Client: The target is a DUF3052 domain-containing protein from an unclassified Azospirillum, possibly just one domain of it: MPDTLPETLLLTPGTRARLIGLPKSLAPLFEPLPPGVHLNESGAEPAGWLMLFAKDRPALDAFATVAVSEVAYDGVLWIAHREDHLPADTVRQAMEPFGFDAVAAAPLTEAWMALRFRPKERVAPEI

The starting design is a 63-residue minibinder: SEAEELAEAYLEVRREIREIAREYKRQGLLPREIFIFNFDGRVVMEADIYDGHFFLYPFWDDD

Structure prediction before any mutation:
């Protein structure tokens, strides 16, 4: 059996999760959520899982700091983008000043791809 | 730019709603309230205060 989308995106049960900038047409991708996921609950505690939907470069530039500040250091960070509007290389370049490296990619729809980022000091060598 | 204004608005709304929720909790009040935020004629955020917590749902795209 292929993995479900939450499994592919490392969204595990019980996680404090945030979606920033989610297009309304994509809301069904995240329904139903895994058991116990607290979607978009805010507060002092950082999110264990976060996905920022960046429609273009200005949106990414404006919201990258928000995403980095809201995700836990050991949390899962995804940047969702459309290649035609915001190429993957551009997303990687935008995240470089924050010290984050892309470590995985996952398709969300025909148009939307997600890139997973981690702080450089936590990136395991990959073959 | 519009993206910068939205990001600043997000941070300001987050701070204000958090303060409201903390004040309710400090007073022992646990109301349920929903706030809708508009920018340039479209809804850009919803905030929900529930049981001493707050939830912030930022920014749907326009069609």
């Amino acid at each position: 059996m292929p993995d479900t989308l939450p499994e592919t995106l490392l969204l595990t049960p019980g996680t404090r999760a945030r979606l920033i900038g989610l297009p309304k047409s994509l809301a069904p991708l995240f329904e139903p959520l895994p058991p116990g996921v607290h979607l978009n609950e805010s507060g002092a505690e950082p999110a264990g899982w976060l996905m920022l939907f960046a429609k273009d470069r200005p949106a990414l530039d404006a919201f990258a700091t928000v995403a980095v500040s809201e995700v836990a250091y050991d949390g899962v960070l995804w940047i969702a983008h459309r290649e035609d509007h915001l190429p993957a290389d551009t997303v990687r370049q935008a995240m470089e000043p924050f010290g984050f490296d892309a470590v995985a990619a996952a398709p969300l729809t025909e148009a939307w791809m997600a890139l997973r980022f981690r702080p450089k000091e936590r990136v395991a060598p990959e073959i | 730019s519009e993206a910068e204004e939205l990001a600043e608005a997000y941070l300001e709304v987050r701070r204000e709603i958090r303060e409201i929720a903390r004040e309710y909790k400090r007073q022992g009040l646990l109301p349920r309230e929903i706030f809708i935020f508009n920018f340039d004629g479209r809804v850009v955020m919803e905030a929900d205060i529930y049981d001493g917590h707050f939830f912030l749902y930022p920014f749907w795209d326009d069609d």

Where does it sit?

Consultant: Its first helix lies against target Pro58, Ala62, Phe63, Val66 and Glu70, and its third strand meets a target loop at Glu41 and Ser42. All structures and binding changes here are computed predictions, not observations. Each step is made on, and compared with, the best design so far.

Client: Binder His53, on that strand, touches and hydrogen-bonds to target Glu41. Does H53R gain or lose affinity?

Consultant: Neither; predicted affinity is about the same, so His53 stays. Arginine leaves Glu41 and only grazes target Leu39, which suggests the original bond matters little.

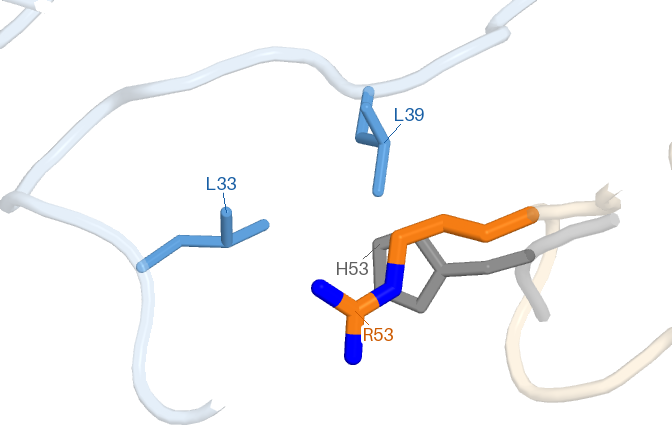
H53R near target Leu33 and Leu39, with the old binder overlaid on the new pose and, as throughout, the old side chain gray, the new orange and target residues blue. Throughout, dashed lines are the polar contacts of just the one model drawn; a bond that most other predictions lack is treated as absent in the text.

Client: Binder Ala3 rests against target Pro58, while binder Phe55 and Tyr57 brush target Leu39 and Asn40. What is your estimate for A3K+F55M+Y57E?

Consultant: Binding weakens, by this estimate, and the changes are dropped. The variant cannot be placed reliably on the target, so contacts offer no explanation and no single change can be blamed.

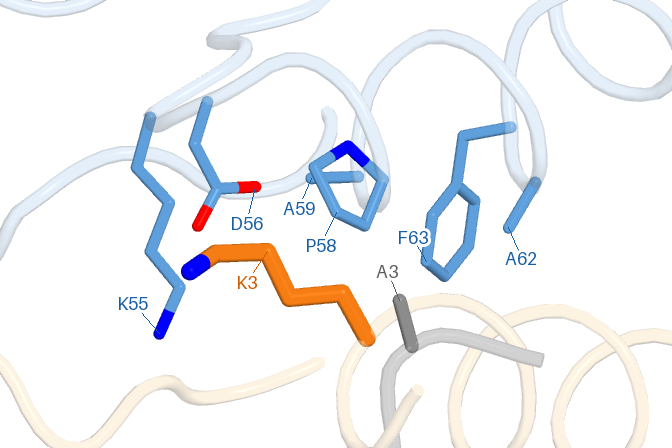
A3K overlaid on the earlier pose, near target Pro58, Ala59, Ala62 and Phe63.

Client: Binder Tyr10 lies against target Phe63 and Val66 and hydrogen-bonds to Glu70. Does Y10L impair binding?

Consultant: Yes, predicted binding is impaired, so Tyr10 stays. The pose is again uncertain, but leucine lacks both the ring and the hydroxyl that presumably suit this partly greasy, partly charged surface.

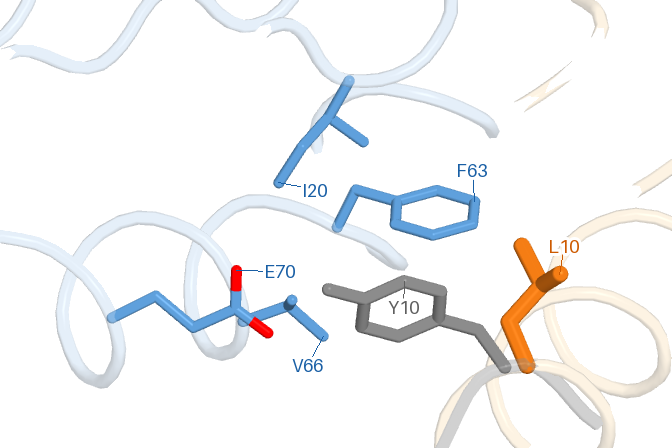
Y10L overlaid on the earlier pose, near target Ile20, Phe63, Val66 and Glu70.

Client: Binder Pro58, in the third strand, just grazes target Gly21 and Leu22. Does P58L compromise binding?

Consultant: No, it's a large predicted improvement, and we carry it forward. Leu58 forms backbone hydrogen bonds with target Gly21 and Leu22 and nestles against Gly21 and Phe63. Binder Phe59 and Trp60 also engage, at target Leu22 and Pro23. Proline has no backbone NH and fits strands poorly, so replacing it probably lets this strand pair with the target while adding hydrophobic contact.

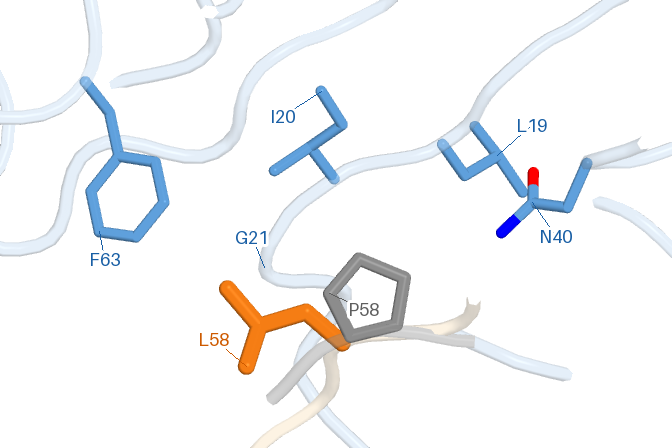
P58L beside target Ile20, Gly21 and Phe63.

Client: Binder Phe54 now leans on target Ser42 and Gly43, with a backbone hydrogen bond to Ser42. Tell me whether F54A gains or loses affinity.

Consultant: It gains predicted affinity and is kept. The backbone bond survives, binder Arg18 comes against target Ser42, and binder Arg14 hydrogen-bonds to target Ser69. The ring may have crowded this small, polar stretch of loop.

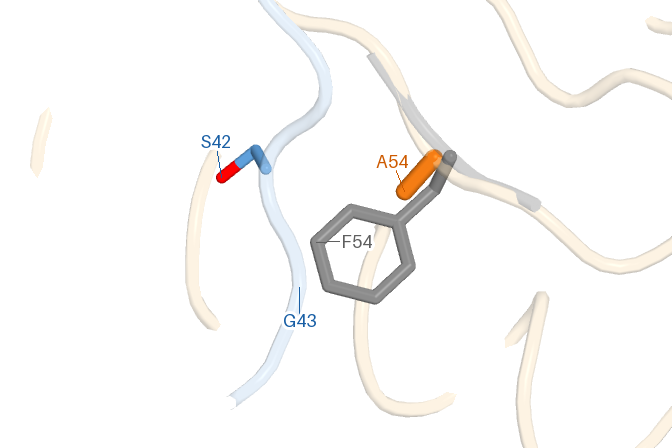
F54A beside target Ser42 and Gly43.

Client: Binder Trp60 contacts target Gly21, Pro23, Lys55 and Trp112, and its backbone bonds to Leu22 and Lys24. Would W60A strengthen, weaken or preserve binding?

Consultant: Weaken it, by this estimate, so Trp60 stays. Alanine keeps the backbone bonds but loses the ring's contacts. Binder Asp61 gains a salt bridge to target Lys24, which apparently cannot make up for that broad packing surface.

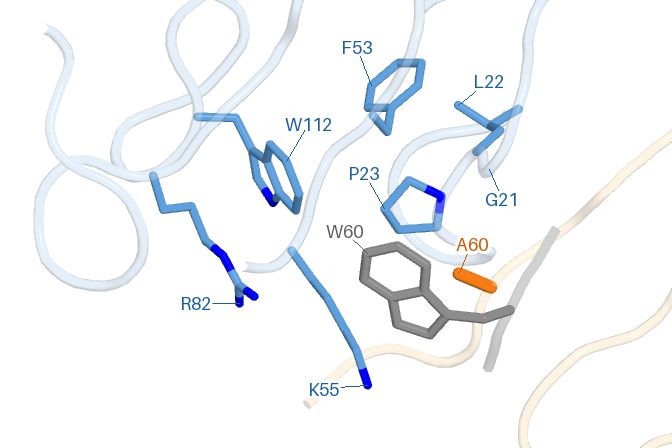
W60A among target Gly21, Pro23, Lys55 and Trp112.

Client: Binder Leu6 touches target Phe63, binder Phe55 touches target Asn40 and Glu41, and binder Phe59 touches target Leu22. Does L6I+F55W+F59Y impair binding?

Consultant: No, it improves predicted binding, and all three are carried forward. Ile6 still meets Phe63, Trp55 extends to target Leu39, and Tyr59 only skims the target. Binder Trp60 also reaches target Arg82. The larger ring at 55 may help, but this step cannot assign credit.

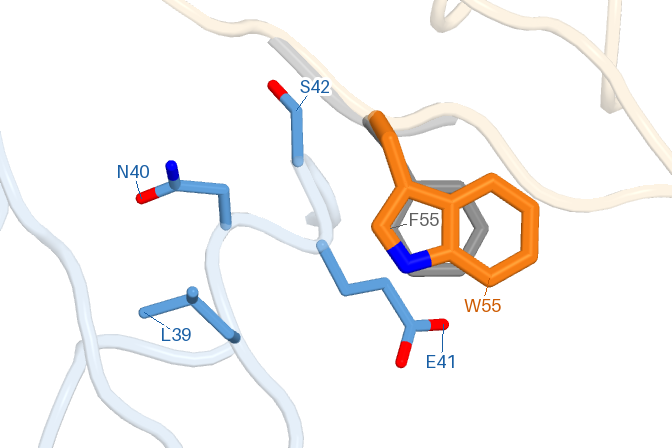
F55W along target Leu39, Asn40, Glu41 and Ser42.

Client: Binder Ala3 touches target Pro58, binder His53 bonds to target Glu41, and binder Asp63 has no lasting contact. Does A3M+H53R+D63N compromise binding?

Consultant: No, it roughly matches the best design so far in the prediction, and is not adopted. Met3 adds target Ala59 and Phe63, Arg53 forms a salt bridge with Glu41, and Asn63 stays free. Binder Arg18 loses its bond to the target Ser42 backbone, so gains and losses may cancel.

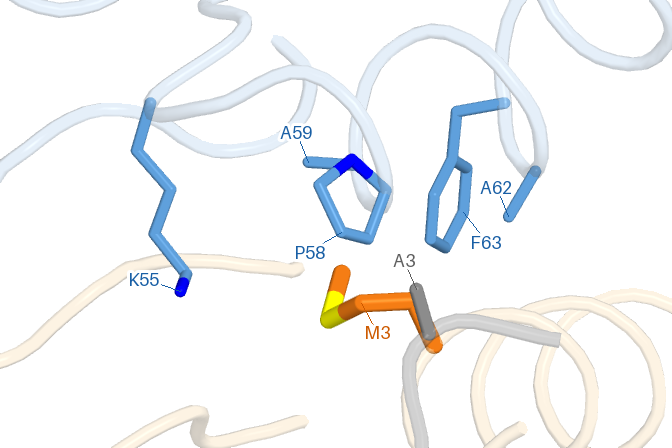
A3M near target Pro58, Ala59, Ala62 and Phe63.

Client: Binder Trp60 now contacts target Pro23, Lys55, Arg82 and Trp112. Does W60A gain or lose affinity in this setting?

Consultant: It loses a great deal of predicted affinity and is set aside. Only the backbone bonds remain at 60, and binder Asp62 loses its hold on target Pro23 and the Lys24 backbone. The ring probably both fills this patch and steadies the binder's tail.

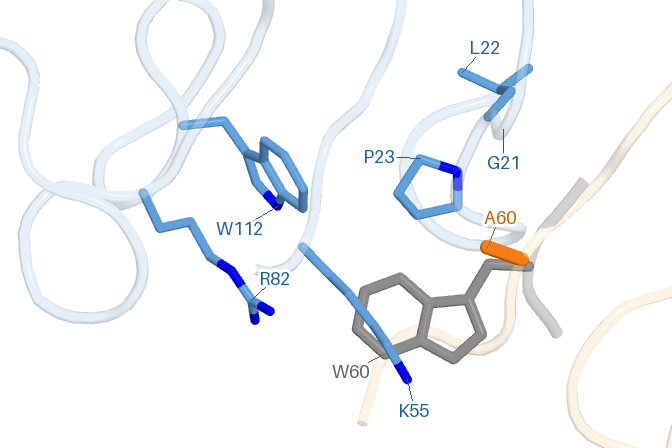
W60A among target Pro23, Lys55, Arg82 and Trp112.

Client: In that tail, binder Asp62 touches target Pro23 and hydrogen-bonds to the Lys24 and Ser25 backbone and the Ser25 side chain. Your estimate for D62N?

Consultant: Binding weakens sharply, by this estimate, so Asp62 stays. Asparagine merely brushes Lys24, and binder Trp60 loses target Arg82. Lys24 and Ser25 begin a helix, where free backbone NH groups favor a negative charge. Aspartate likely caps that helix far better than a neutral amide can.

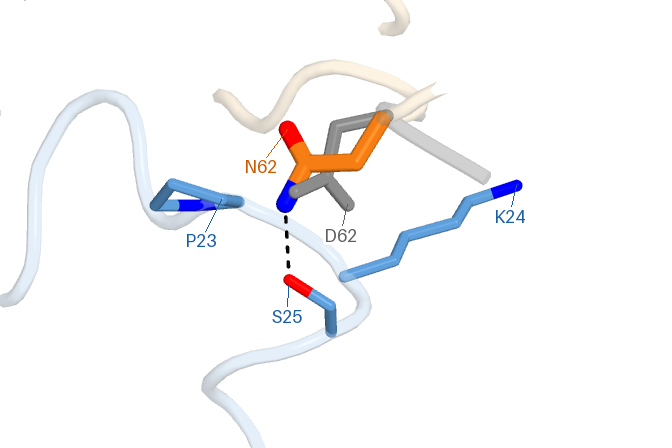
D62N beside target Pro23, Lys24 and Ser25.

Client: Binder Arg18 touches and hydrogen-bonds to target Ser42 and Gly43, close to the target's own Arg18. Does R18E impair binding?

Consultant: No; predicted binding is left about intact, and the arginine stays. Glutamate removes the like-charge pairing and still bonds to both residues, though no longer to the Ser42 backbone. Hydrogen bonding may matter more here than the sign of the charge.

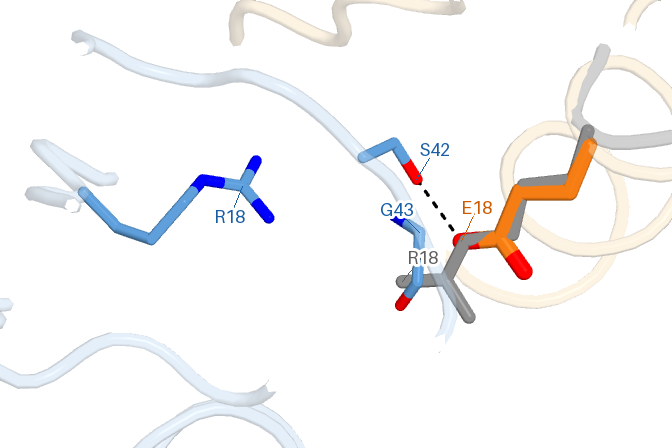
R18E near target Arg18, Ser42 and Gly43.

Client: Binder Asp63, the last residue, has no stable partner on the target. Does D63N alone compromise binding?

Consultant: No, the prediction is about level, and Asp63 stays. Asparagine finds no partner either. The swap that is so costly at 62 seems harmless here, presumably because this side chain holds nothing.

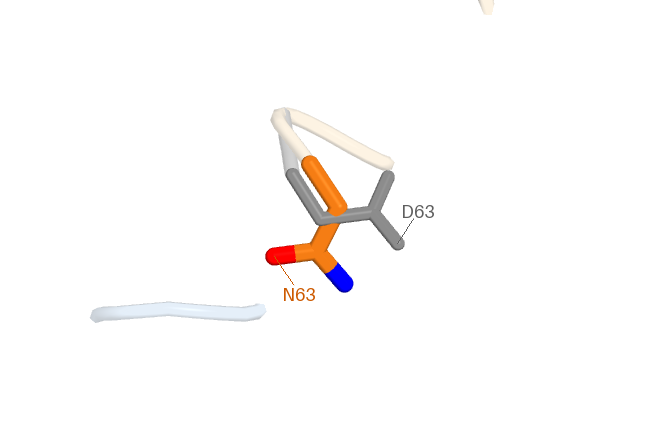
D63N, with no target residue close enough to be drawn.

Client: Binder Glu4 grazes target Ala62, binder Trp55 covers target Leu39 to Glu41, and binder Leu56 makes a backbone bond with target Asn40. Does E4R+W55F+L56I gain or lose affinity?

Consultant: It loses predicted affinity and is discarded. Arg4 remains marginal and Ile56 keeps the backbone bond, but Phe55 falls short of Leu39, and binder Arg18 loses its bond to the target Ser42 backbone. The smaller ring may contribute, though the changes are not separated.

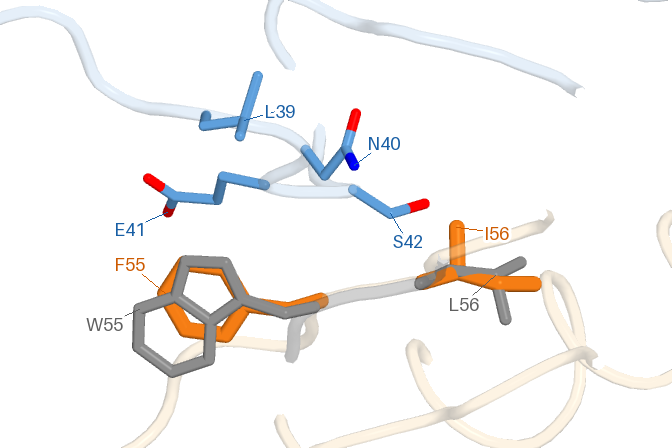
W55F+L56I along target Leu39, Asn40, Glu41 and Ser42.

Client: Binder Glu4 skims target Ala62, binder Arg18 holds target Ser42 and Gly43, and binder Tyr57 lies against target Asn40. What do you estimate for E4D+R18E+Y57I?

Consultant: Weaker predicted binding, so none is kept. The new residues have much the same partners, but binder Trp60 loses target Pro23, Arg82 and its backbone bond to Lys24. Since R18E alone is about neutral, the other changes, or the combination, may shift the strand.

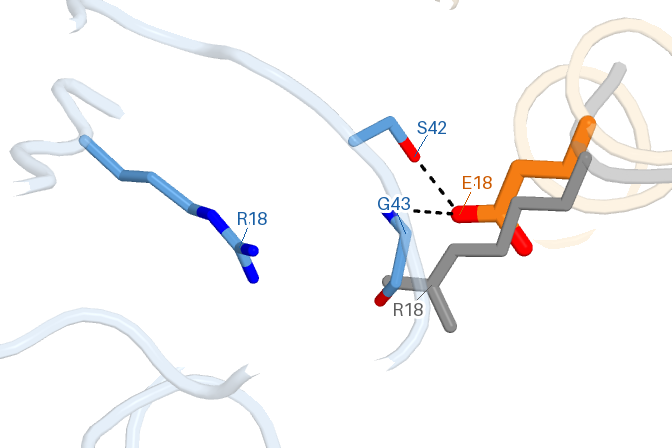
R18E, one of this step's changes, near target Arg18, Ser42 and Gly43.

Client: Binder Leu56 pairs with target Asn40 through its backbone. Does L56I alone impair binding?

Consultant: Yes, predicted binding is impaired, and Leu56 stays. Isoleucine keeps that bond and adds contact with target Ser42, while binder Arg18 slips off target Gly43. Branching next to the backbone may fit less well, though the contacts explain little. This change could also account for the loss with E4R+W55F+L56I.

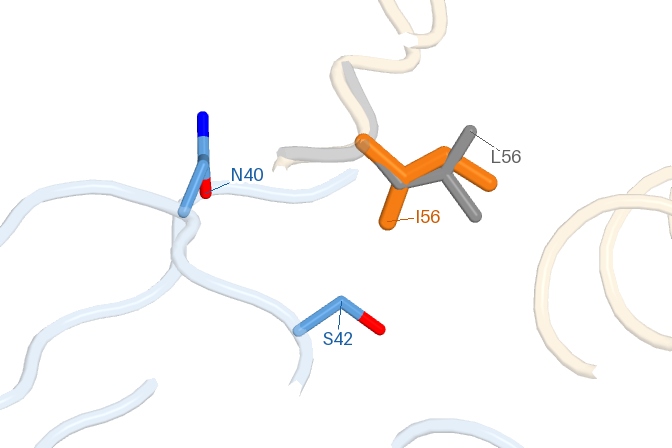
L56I beside target Asn40 and Ser42.

Client: Binder His53 bonds to target Glu41, binder Trp55 spans target Leu39 to Glu41, and binder Trp60 sits among target Pro23, Lys55, Arg82 and Trp112. Does H53R+W55F+W60A compromise binding?

Consultant: Yes, the prediction is worse, and the set is dropped. Arg53 makes a salt bridge with Glu41, but Phe55 loses Leu39 and Ala60 retains only backbone bonds. W60A is the likeliest cause, given its effect alone, though the contacts don't show why this loss is smaller.

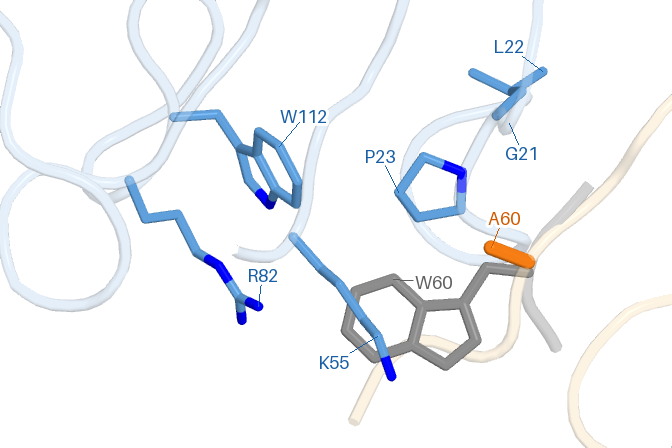
W60A, one of this step's changes, among target Pro23, Lys55, Arg82 and Trp112.

Client: Binder Tyr10 rests on target Phe63, Val66 and Glu70, hydrogen-bonding to the last. Does Y10M gain or lose affinity?

Consultant: Predicted affinity falls steeply, so Tyr10 stays. Methionine gives up those contacts for target Ile20, and binder Ala3 leaves target Pro58. As with leucine, hydrophobicity alone seems insufficient, although neither variant separates the value of the ring from that of the hydroxyl.

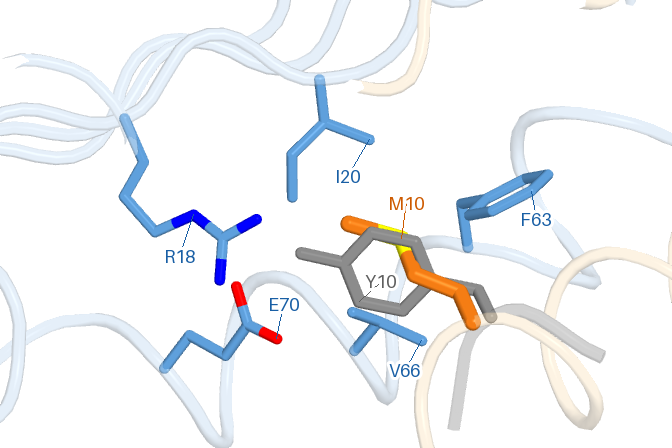
Y10M among target Ile20, Phe63, Val66 and Glu70.

Client: Binder Ile6 sits against target Phe63. Would I6A strengthen, weaken or preserve binding?

Consultant: Weaken it, by this estimate, so Ile6 stays. Alanine still touches Phe63, but probably covers less of the ring.

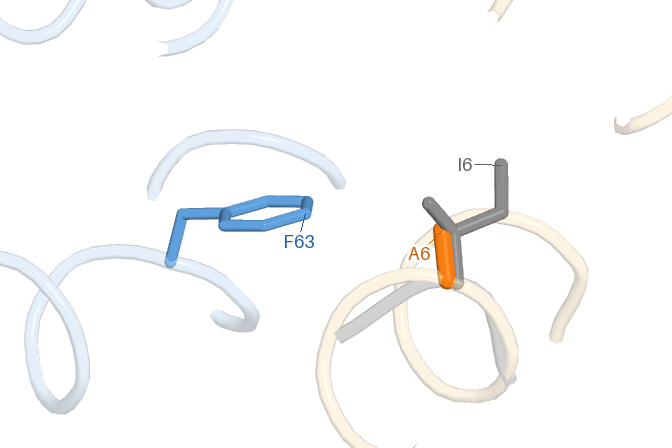
I6A beside target Phe63.

Client: Which design comes out best overall?

Consultant: The one carrying L6I+F54A+F55W+P58L+F59Y, with a confidently modelled interface and far better predicted binding than the start: SEAEEIAEAYLEVRREIREIAREYKRQGLLPREIFIFNFDGRVVMEADIYDGHAWLYLYWDDD

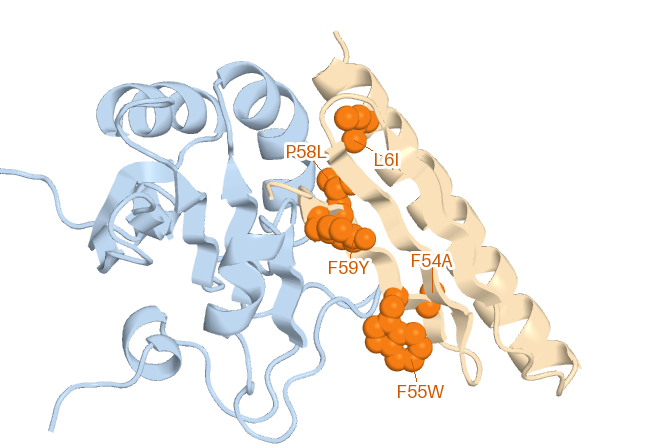
The final complex, with the target pale blue, the binder pale orange and side chains that differ from the start as orange spheres.

Client: So what does this target want from a binder?

Consultant: The predictions favor a helix covering target Phe63 and Val66, with a sizable hydrophobic side chain at binder position 6 and tyrosine at 10 reaching target Glu70. Beside it, they favor a strand whose backbone pairs with target Ser42, Asn40, Gly21, Leu22 and Lys24. That strand does best with a small residue at 54, leucine at 56 and 58, and tryptophan at 60 against target Pro23 and Trp112; tryptophan at 55 is supported only in combination. Aspartate at binder 62 completes the interface at target Lys24 and Ser25.

Binder positions 18, 53 and 63 tolerate the swaps tried, without predicted gain. The predictions argue against proline at 58, a bulky ring at 54, isoleucine at 56, alanine at 6 or 60, leucine or methionine at 10, and removing the charge at 62.